Biochemist: The target is the universal stress protein UspA from Eubacteriales: MAENKKKILIPLDGTERSLHSIDYVKELFRKEDVTITLLNVLEIVIINDMMLSDTVVTNTQQESKATLEKAKARLQGYDVKTTSTFGYAADEILRKAREEKFDIIVMTKSSKKGLARLIGSVTRKVLQEITHSLLVVVPE

The starting design is a 73-residue minibinder: MTAAEVVELALELKKNKEVQPLSFRDENDGRSYFIHAYPNKDKDDDDDDDDVTVVVVLDADDDDAEYVRALFN

A model of the two together, with the target as the first chain:
């Protein structure tokens, strides 16, 4: 009989704030109970009717890789995969959670301002539209 | 309750398809936790999908809880 582990999706935006969610994941889950996917969504920007140049795309992907490897290093002992994708953050998070059947999404409460009542726009949209995964919102 | 225990309860509510908003306070460290379990909005009653959406907010204040409730009511 195959052992079932909970599949955890952790979206990261490259800020120090988003990396704090990892400390909570280690508090919440034992290594042996979970598999973790770290996701960075690279937003598409169109400037003057031009797509991003190959150089900008390559640099953005390198920054994403560095962010993901830094986060993965903080999860020693866990079963961790990293991935990045282009798109709009909330949409890609929801799509990936549905398509790959993640059990849990862990997100930070806010990406900026740190005032009370500031649930960030990405987290708010995920919270409003999530259907099957458990959403866990953690402080920064 | 600890944060890990709150998350385990939330998973149980989701597994059992229970609609139950709950708030907890950890008296040892003063952190507050909020679980909100809602029915899924499904237009097609013929499908048997999971029908409970569960959200946990860790270290929530009263404003966080009110905000989440307002989104679903």
């Amino acid at each position: 009989m195959a052992e079932n582990k909970k599949k955890i999706l952790i979206p990261l935006d490259g800020t120090e704030r988003s990396l704090h969610s990892i400390d909570y994941v280690k508090e919440l889950f034992r290594k042996e109970d979970v598999t973790i996917t770290l996701l960075n969504v690279l937003e598409i920007v169109i400037i003057n009717d031009m797509m991003l140049s190959d150089t900008v795309v390559t640099n953005t992907q390198q920054e994403s890789k560095a962010t993901l490897e830094k986060a993965k290093a903080r999860l020693q002992g866990y079963d961790v995969k990293t991935t990045s994708t282009f798109g709009y953050a909330a949409d890609e998070i929801l799509r990936k959670a549905r398509e790959e059947k993640f059990d849990i999404i862990v997100m930070t409460k806010s990406s900026k301002k740190g005032l009370a009542r500031l649930i960030g726009s990405v987290t708010r949209k995920v919270l409003q539209e999530i259907t099957h995964s458990l959403l866990v919102v953690v402080p920064e | 309750m600890t944060a890990a225990e709150v998350v385990e309860l939330a998973l149980e509510l989701k597994k059992n398809k229970e609609v139950q908003p709950l708030s907890f306070r950890d008296e040892n460290d003063g952190r507050s936790y909020f679980i909100h379990a809602y029915p899924n909005k499904d237009k097609d009653d013929d499908d048997d999908d999971d029908d409970v959406t569960v959200v946990v907010v860790l270290d929530a204040d009263d404003d966080d809880a009110e905000y989440v409730r307002a989104l679903f009511n």

Where does it sit?

Structural biologist: All structures and binding effects here are computed predictions, not measurements. The binder's third strand pairs with a target strand, with Val54, Val56 and Leu58 making backbone hydrogen bonds to target Leu135 and Val137. On one side, the binder's first helix covers target Leu28, Phe29, Ile104 and Leu134. On the other, its second helix meets target Ile119, Arg124, Leu127 and Gln128.

Biochemist: What happens if the binder takes alanine 10 to leucine, lysine 14 to phenylalanine, aspartate 50 to leucine and valine 56 to leucine?

Structural biologist: Predicted binding is greatly reduced, and the binder has no reliable placement. Ala10 and Val56 originally rest against target Leu134 and Val136, so larger side chains may crowd that strand, but no single mutation can be blamed.

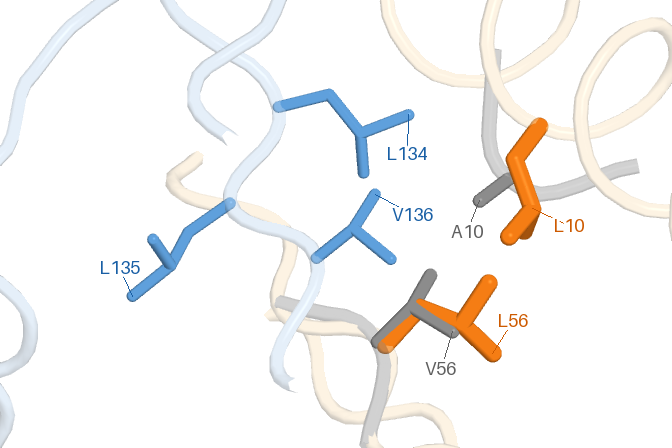
Valine 56 to leucine and alanine 10 to leucine, with old side chains gray, new ones orange, and target Leu134, Leu135 and Val136 blue. Each close-up shows one of several predicted models, with close polar atoms joined by dashes; the text counts only contacts that most of the models share.

Biochemist: And lysine 14 to leucine, lysine 17 to arginine, asparagine 40 to alanine and aspartate 44 to lysine?

Structural biologist: This variant is predicted to improve binding and becomes the running best. In the first helix, Leu14 gives up lysine's hydrogen bond to the target's His132 backbone but adds hydrophobic contact with target Leu134. In a binder loop, Lys44 forms a salt bridge with target Glu129, while Asp46 and Asp47 pair with target Arg98. Positions 17 and 40 hardly engage. Either the packing or the charge pairing could contribute.

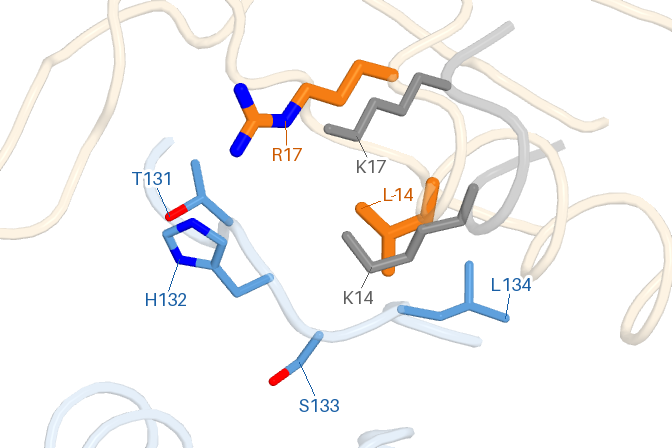
Lysine 14 to leucine and lysine 17 to arginine, with target His132, Ser133 and Leu134.

Biochemist: From there, what about leucine 14 to phenylalanine, lysine 41 to arginine, leucine 58 to valine and phenylalanine 72 to isoleucine?

Structural biologist: That is a poorer predicted binder. Phe14 keeps target His132 but loses Ser133 and Leu134, Val58 no longer reaches target Val136, and Ile72 only grazes target Leu127. Thinner hydrophobic packing may outweigh the new hydrogen bonds elsewhere.

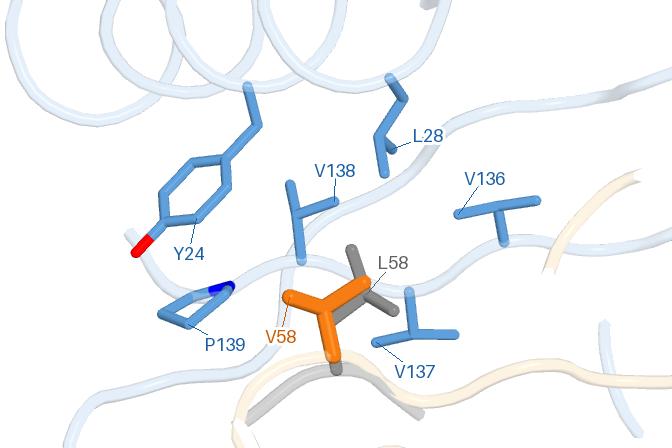
Leucine 58 to valine, with target Tyr24, Val136, Val138 and Pro139.

Biochemist: Leucine 11 to methionine with leucine 58 to arginine?

Structural biologist: The pair is expected to hurt badly, and no dependable complex emerges. Leu58 normally lies against target Val136 and Val138, a nonpolar surface that probably suits a charge poorly, though Met11 may share the blame.

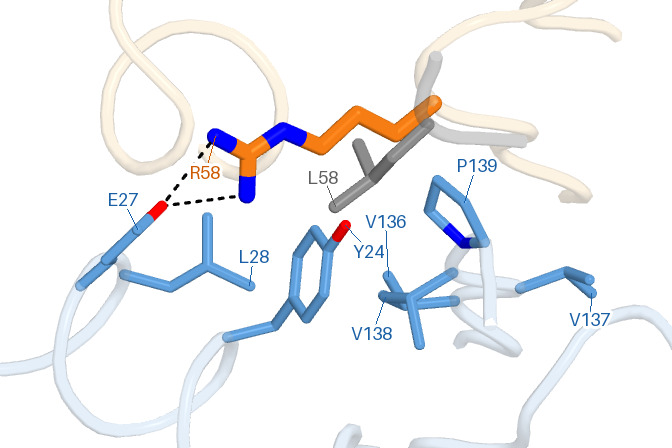
Leucine 58 to arginine, with target Tyr24, Leu28, Val136 and Val138.

Biochemist: How about aspartate 51 to methionine, valine 54 to alanine, leucine 71 to valine and phenylalanine 72 to tyrosine?

Structural biologist: Together they are predicted to be harmful. Ala54 keeps the strand pairing but loses valine's contact with target Leu134, and Met51 forfeits a hydrogen bond to target His132. Tyr72 gains one to the target's Leu127 backbone, apparently without compensating.

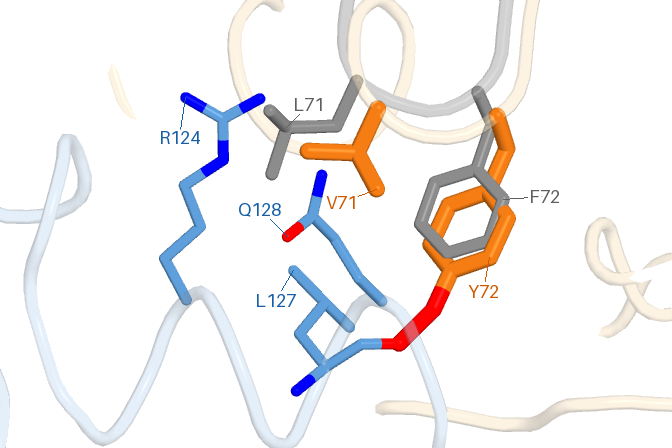
Leucine 71 to valine and phenylalanine 72 to tyrosine, with target Arg124, Leu127 and Gln128.

Biochemist: What does leucine 14 to glutamine do?

Structural biologist: It is predicted to impair binding severely. Glutamine hydrogen-bonds to the target's His132 backbone but loses leucine's packing across target His132, Ser133 and Leu134. Since this mutation stands alone, it suggests that nonpolar contact matters more here than a hydrogen bond.

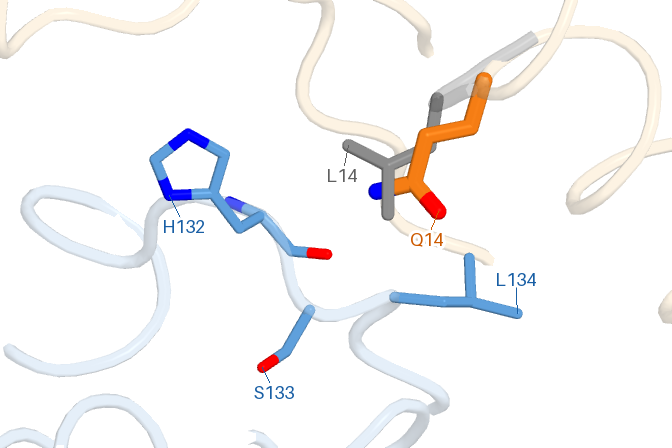
Leucine 14 to glutamine, with target His132, Ser133 and Leu134.

Biochemist: And alanine 10 to glutamate?

Structural biologist: Predicted binding is reduced. Both side chains touch target Leu134, but glutamate brings bulk and charge to a hydrophobic surface, and binder Val7 loses target Leu28. A small residue probably lets the helix settle better.

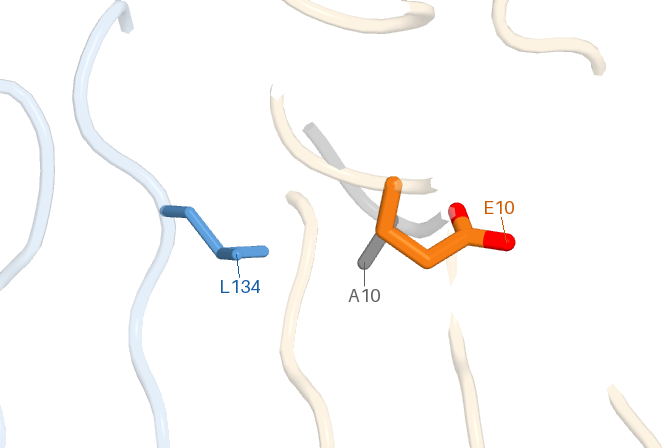
Alanine 10 to glutamate, with target Leu134.

Biochemist: What about lysine 44 to tryptophan, valine 52 to tyrosine, aspartate 61 to tryptophan and valine 68 to leucine?

Structural biologist: These are expected to hurt. Trp61 finds target Lys112, but Trp44 loses lysine's contacts with target Arg98 and Glu129, and positions 52 and 68 gain no partners. The added bulk seems to buy little interface.

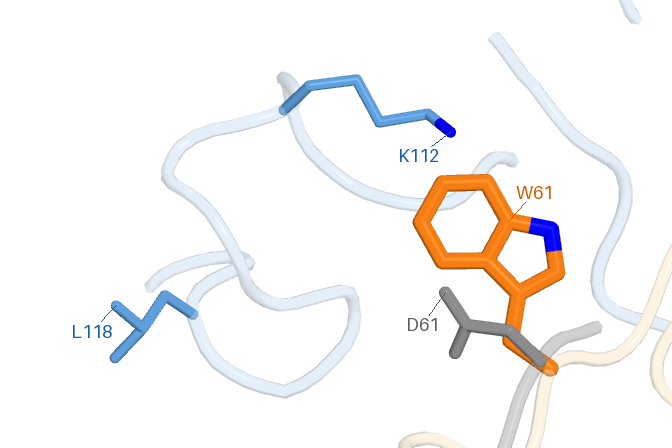
Aspartate 61 to tryptophan, with target Lys112 and Leu118.

Biochemist: Alanine 4 to serine with leucine 11 to phenylalanine?

Structural biologist: Predicted binding is essentially unchanged, so the running best stays. Ser4 adds a hydrogen bond to the target's Leu28 backbone. Phe11 keeps leucine's contacts with target Lys6, Ile104 and Leu134 and also reaches Asp103, so there appears to be room for a ring.

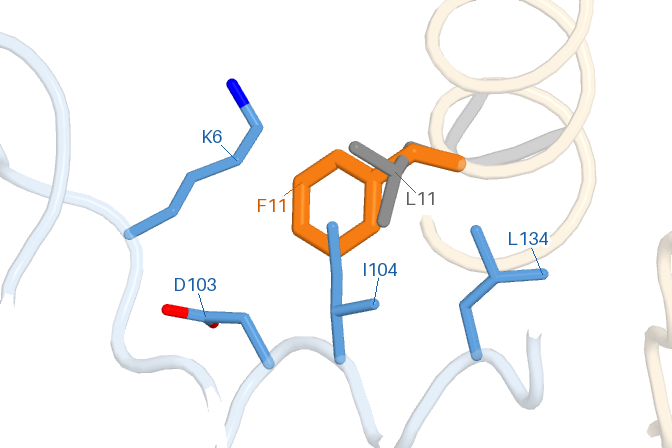
Leucine 11 to phenylalanine, with target Lys6, Asp103, Ile104 and Leu134.

Biochemist: And leucine 11 to alanine?

Structural biologist: It is predicted to be harmless, though it is not carried forward. Alanine loses target Lys6 and Ile104 and only brushes Leu134. Binder Ala4 and Val7 gain packing on target Leu28 and Val136, which may compensate.

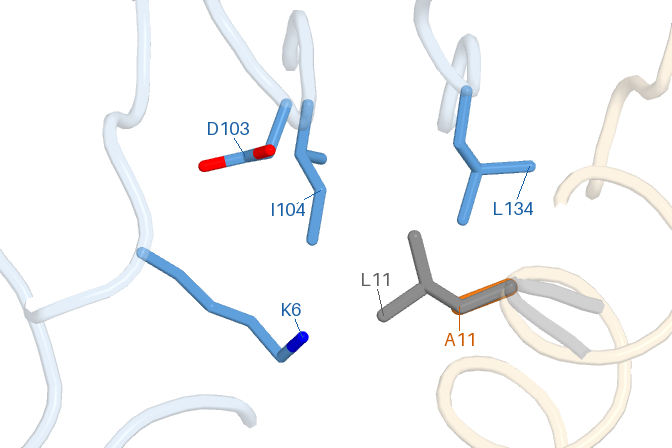
Leucine 11 to alanine, with target Lys6, Ile104 and Leu134.

Biochemist: How does alanine 4 to proline fare?

Structural biologist: Predicted binding is about the same, and alanine stays. Proline sits more fully against target Leu28 and is probably tolerated because it falls near the start of the helix.

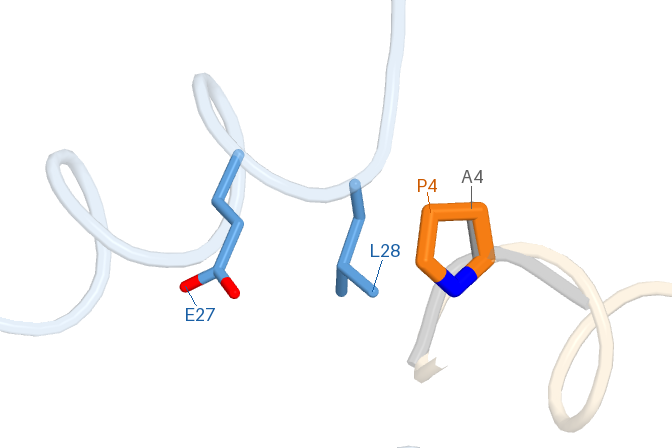
Alanine 4 to proline, with target Glu27 and Leu28.

Biochemist: What of leucine 14 to lysine, valine 19 to alanine, glutamine 20 to glutamate and lysine 44 to aspartate?

Structural biologist: This is a much poorer predicted binder. Lys14 exchanges contact with target Leu134 for hydrogen bonds to the target backbone, echoing glutamine. The binder loop also loses its salt bridges to target Arg98 and Glu129, while positions 19 and 20 stay off the interface.

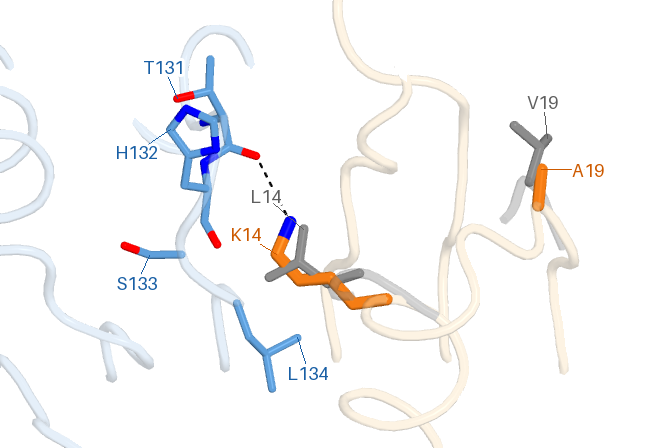
Leucine 14 to lysine and valine 19 to alanine, with target Thr131, His132 and Leu134.

Biochemist: Tyrosine 33 to histidine?

Structural biologist: It is predicted to be helpful and joins the running best. Neither residue makes lasting contact with the target, so the contacts do not really explain the gain. Binder Ala4 settles onto target Leu28, while Lys44 loses its salt bridge to target Glu129, suggesting that bridge is dispensable.

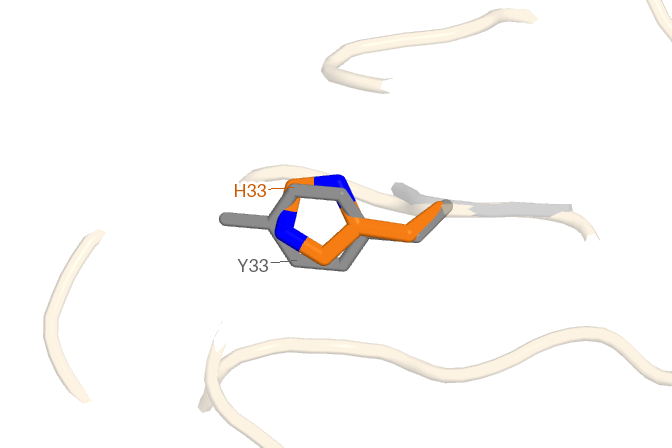
Tyrosine 33 to histidine, with no target residue near enough to draw.

Biochemist: And aspartate 42 to asparagine with phenylalanine 72 to leucine?

Structural biologist: Predicted binding is improved, and both enter the running best. In the loop, Asn42 hydrogen-bonds to the target's Gln128 backbone, plausibly because its amide offers a donor that aspartate lacks. Leu72 keeps the contact with target Leu127, which binder Leu71 now shares. Either mutation could be responsible.

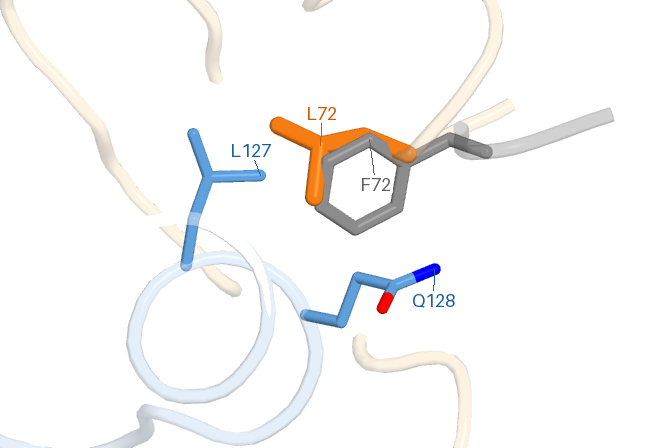
Phenylalanine 72 to leucine, with target Leu127 and Gln128.

Biochemist: What about valine 55 to leucine and valine 56 to tyrosine?

Structural biologist: They are predicted to impair binding. The strand pairing survives and Leu55 keeps valine's partners, but Tyr56 loses target Leu134, and binder Val7 and Leu58 lose target Val136. Larger side chains on this strand may disturb their neighbours' packing.

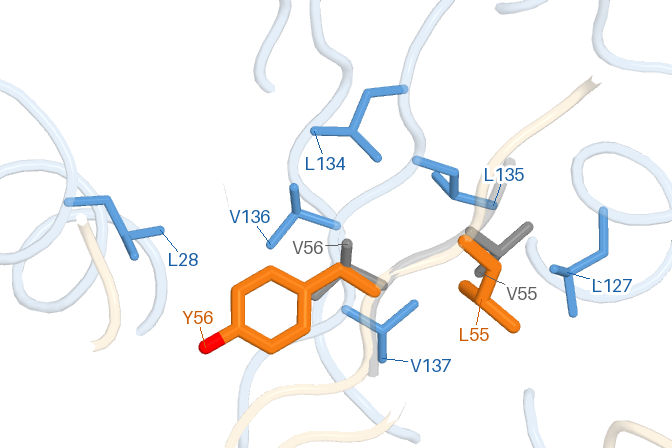
Valine 56 to tyrosine and valine 55 to leucine, with target Leu127 and Leu134 through Val137.

Biochemist: Alanine 3 to leucine, glutamate 8 to arginine, valine 55 to lysine and valine 57 to threonine?

Structural biologist: Predicted binding is sharply reduced. Arg8 loses glutamate's salt bridge to target Lys6. Lys55 gives up target Leu135 and brings a charged side chain against target Leu127 and Val137. Both changes are plausible causes.

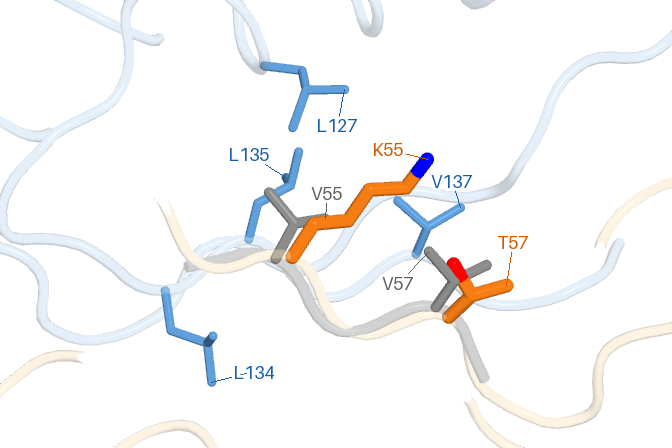
Valine 55 to lysine and valine 57 to threonine, with target Leu127, Leu135 and Val137.

Biochemist: How about alanine 3 to phenylalanine, aspartate 48 to tyrosine, valine 52 to leucine and valine 56 to methionine?

Structural biologist: This set is predicted to be very harmful. Phe3 and Tyr48 reach target Leu28 and His132, but Met56 loses valine's packing on target Leu134 and Val136, and binder Val7 loses target Leu28 and Val136. Peripheral gains seem unable to replace central packing.

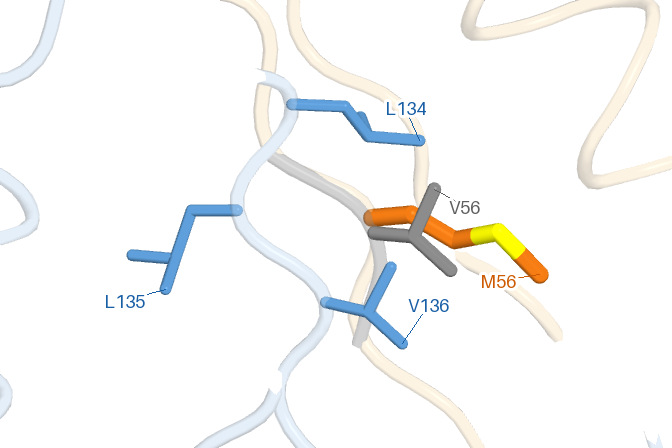
Valine 56 to methionine, with target Leu134, Leu135 and Val136.

Biochemist: Alanine 10 to leucine with aspartate 51 to tyrosine?

Structural biologist: That is a far poorer predicted binder, with no trustworthy arrangement on the target. Leu10 may crowd target Leu134, consistent with the other enlargements there, but replacing Asp51, which hydrogen-bonds to target His132, could also matter.

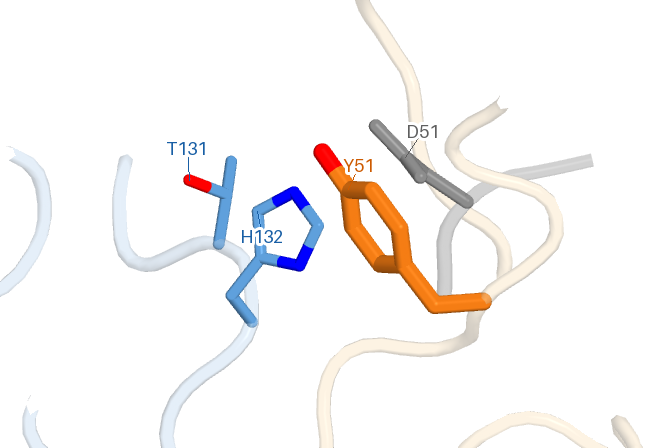
Aspartate 51 to tyrosine, with target Thr131 and His132.

Biochemist: And leucine 14 to valine, arginine 17 to leucine, valine 56 to lysine and leucine 71 to methionine?

Structural biologist: They are expected to hurt greatly, and the complex is too uncertain to assign contacts. A charge where Val56 meets target Leu134 and Val136 is a likely cause, as is shortening Leu14, but neither is isolated.

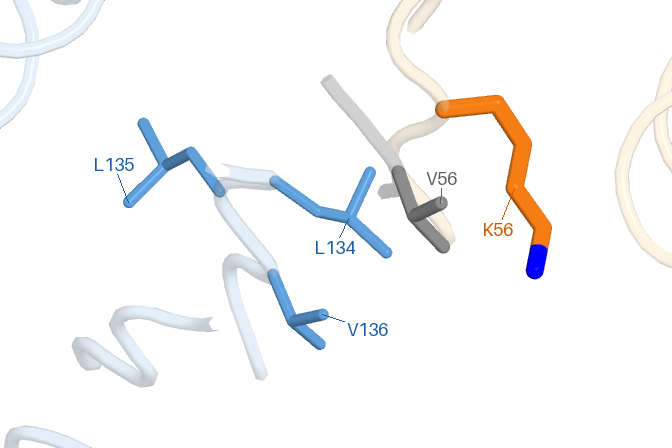
Valine 56 to lysine, with target Leu134, Leu135 and Val136.

Biochemist: Which design is best overall?

Structural biologist: It combines lysine 14 to leucine, lysine 17 to arginine, tyrosine 33 to histidine, asparagine 40 to alanine, aspartate 42 to asparagine, aspartate 44 to lysine and phenylalanine 72 to leucine. It is a far better predicted binder than the start, with a confidently modelled interface: MTAAEVVELALELLKNREVQPLSFRDENDGRSHFIHAYPAKNKKDDDDDDDVTVVVVLDADDDDAEYVRALLN

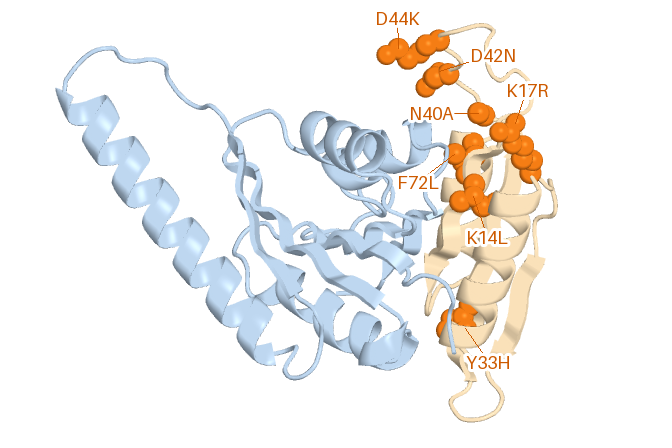
The whole final complex, with the target pale blue, the binder pale orange and side chains that differ from the start as orange spheres.

Biochemist: So what does this target want from a binder?

Structural biologist: The predictions favor a strand paired with target Leu135 and Val137, carrying modest hydrophobic side chains: valines at binder positions 54 to 56 and leucine at 58. Variants that alter these all fare worse, though always with several mutations at once.

The clearest preferences lie in the first helix, beside target Leu134: a small alanine at binder position 10 and leucine at 14. Positions 4 and 11 are tolerant. In the second helix, leucines at 71 and 72 cover target Leu127. Around this core, binder Glu8, Arg31 and Asp64 pair with target Lys6, Glu27 and Lys109, while binder Asn42 and Asp51 supply hydrogen bonds. Histidine is favored over tyrosine at 33, for unclear reasons.

The predictions argue against charges on the hydrophobic strand positions, bulk at 10 or 56, a polar residue at 14, and large peripheral side chains added at the expense of central packing.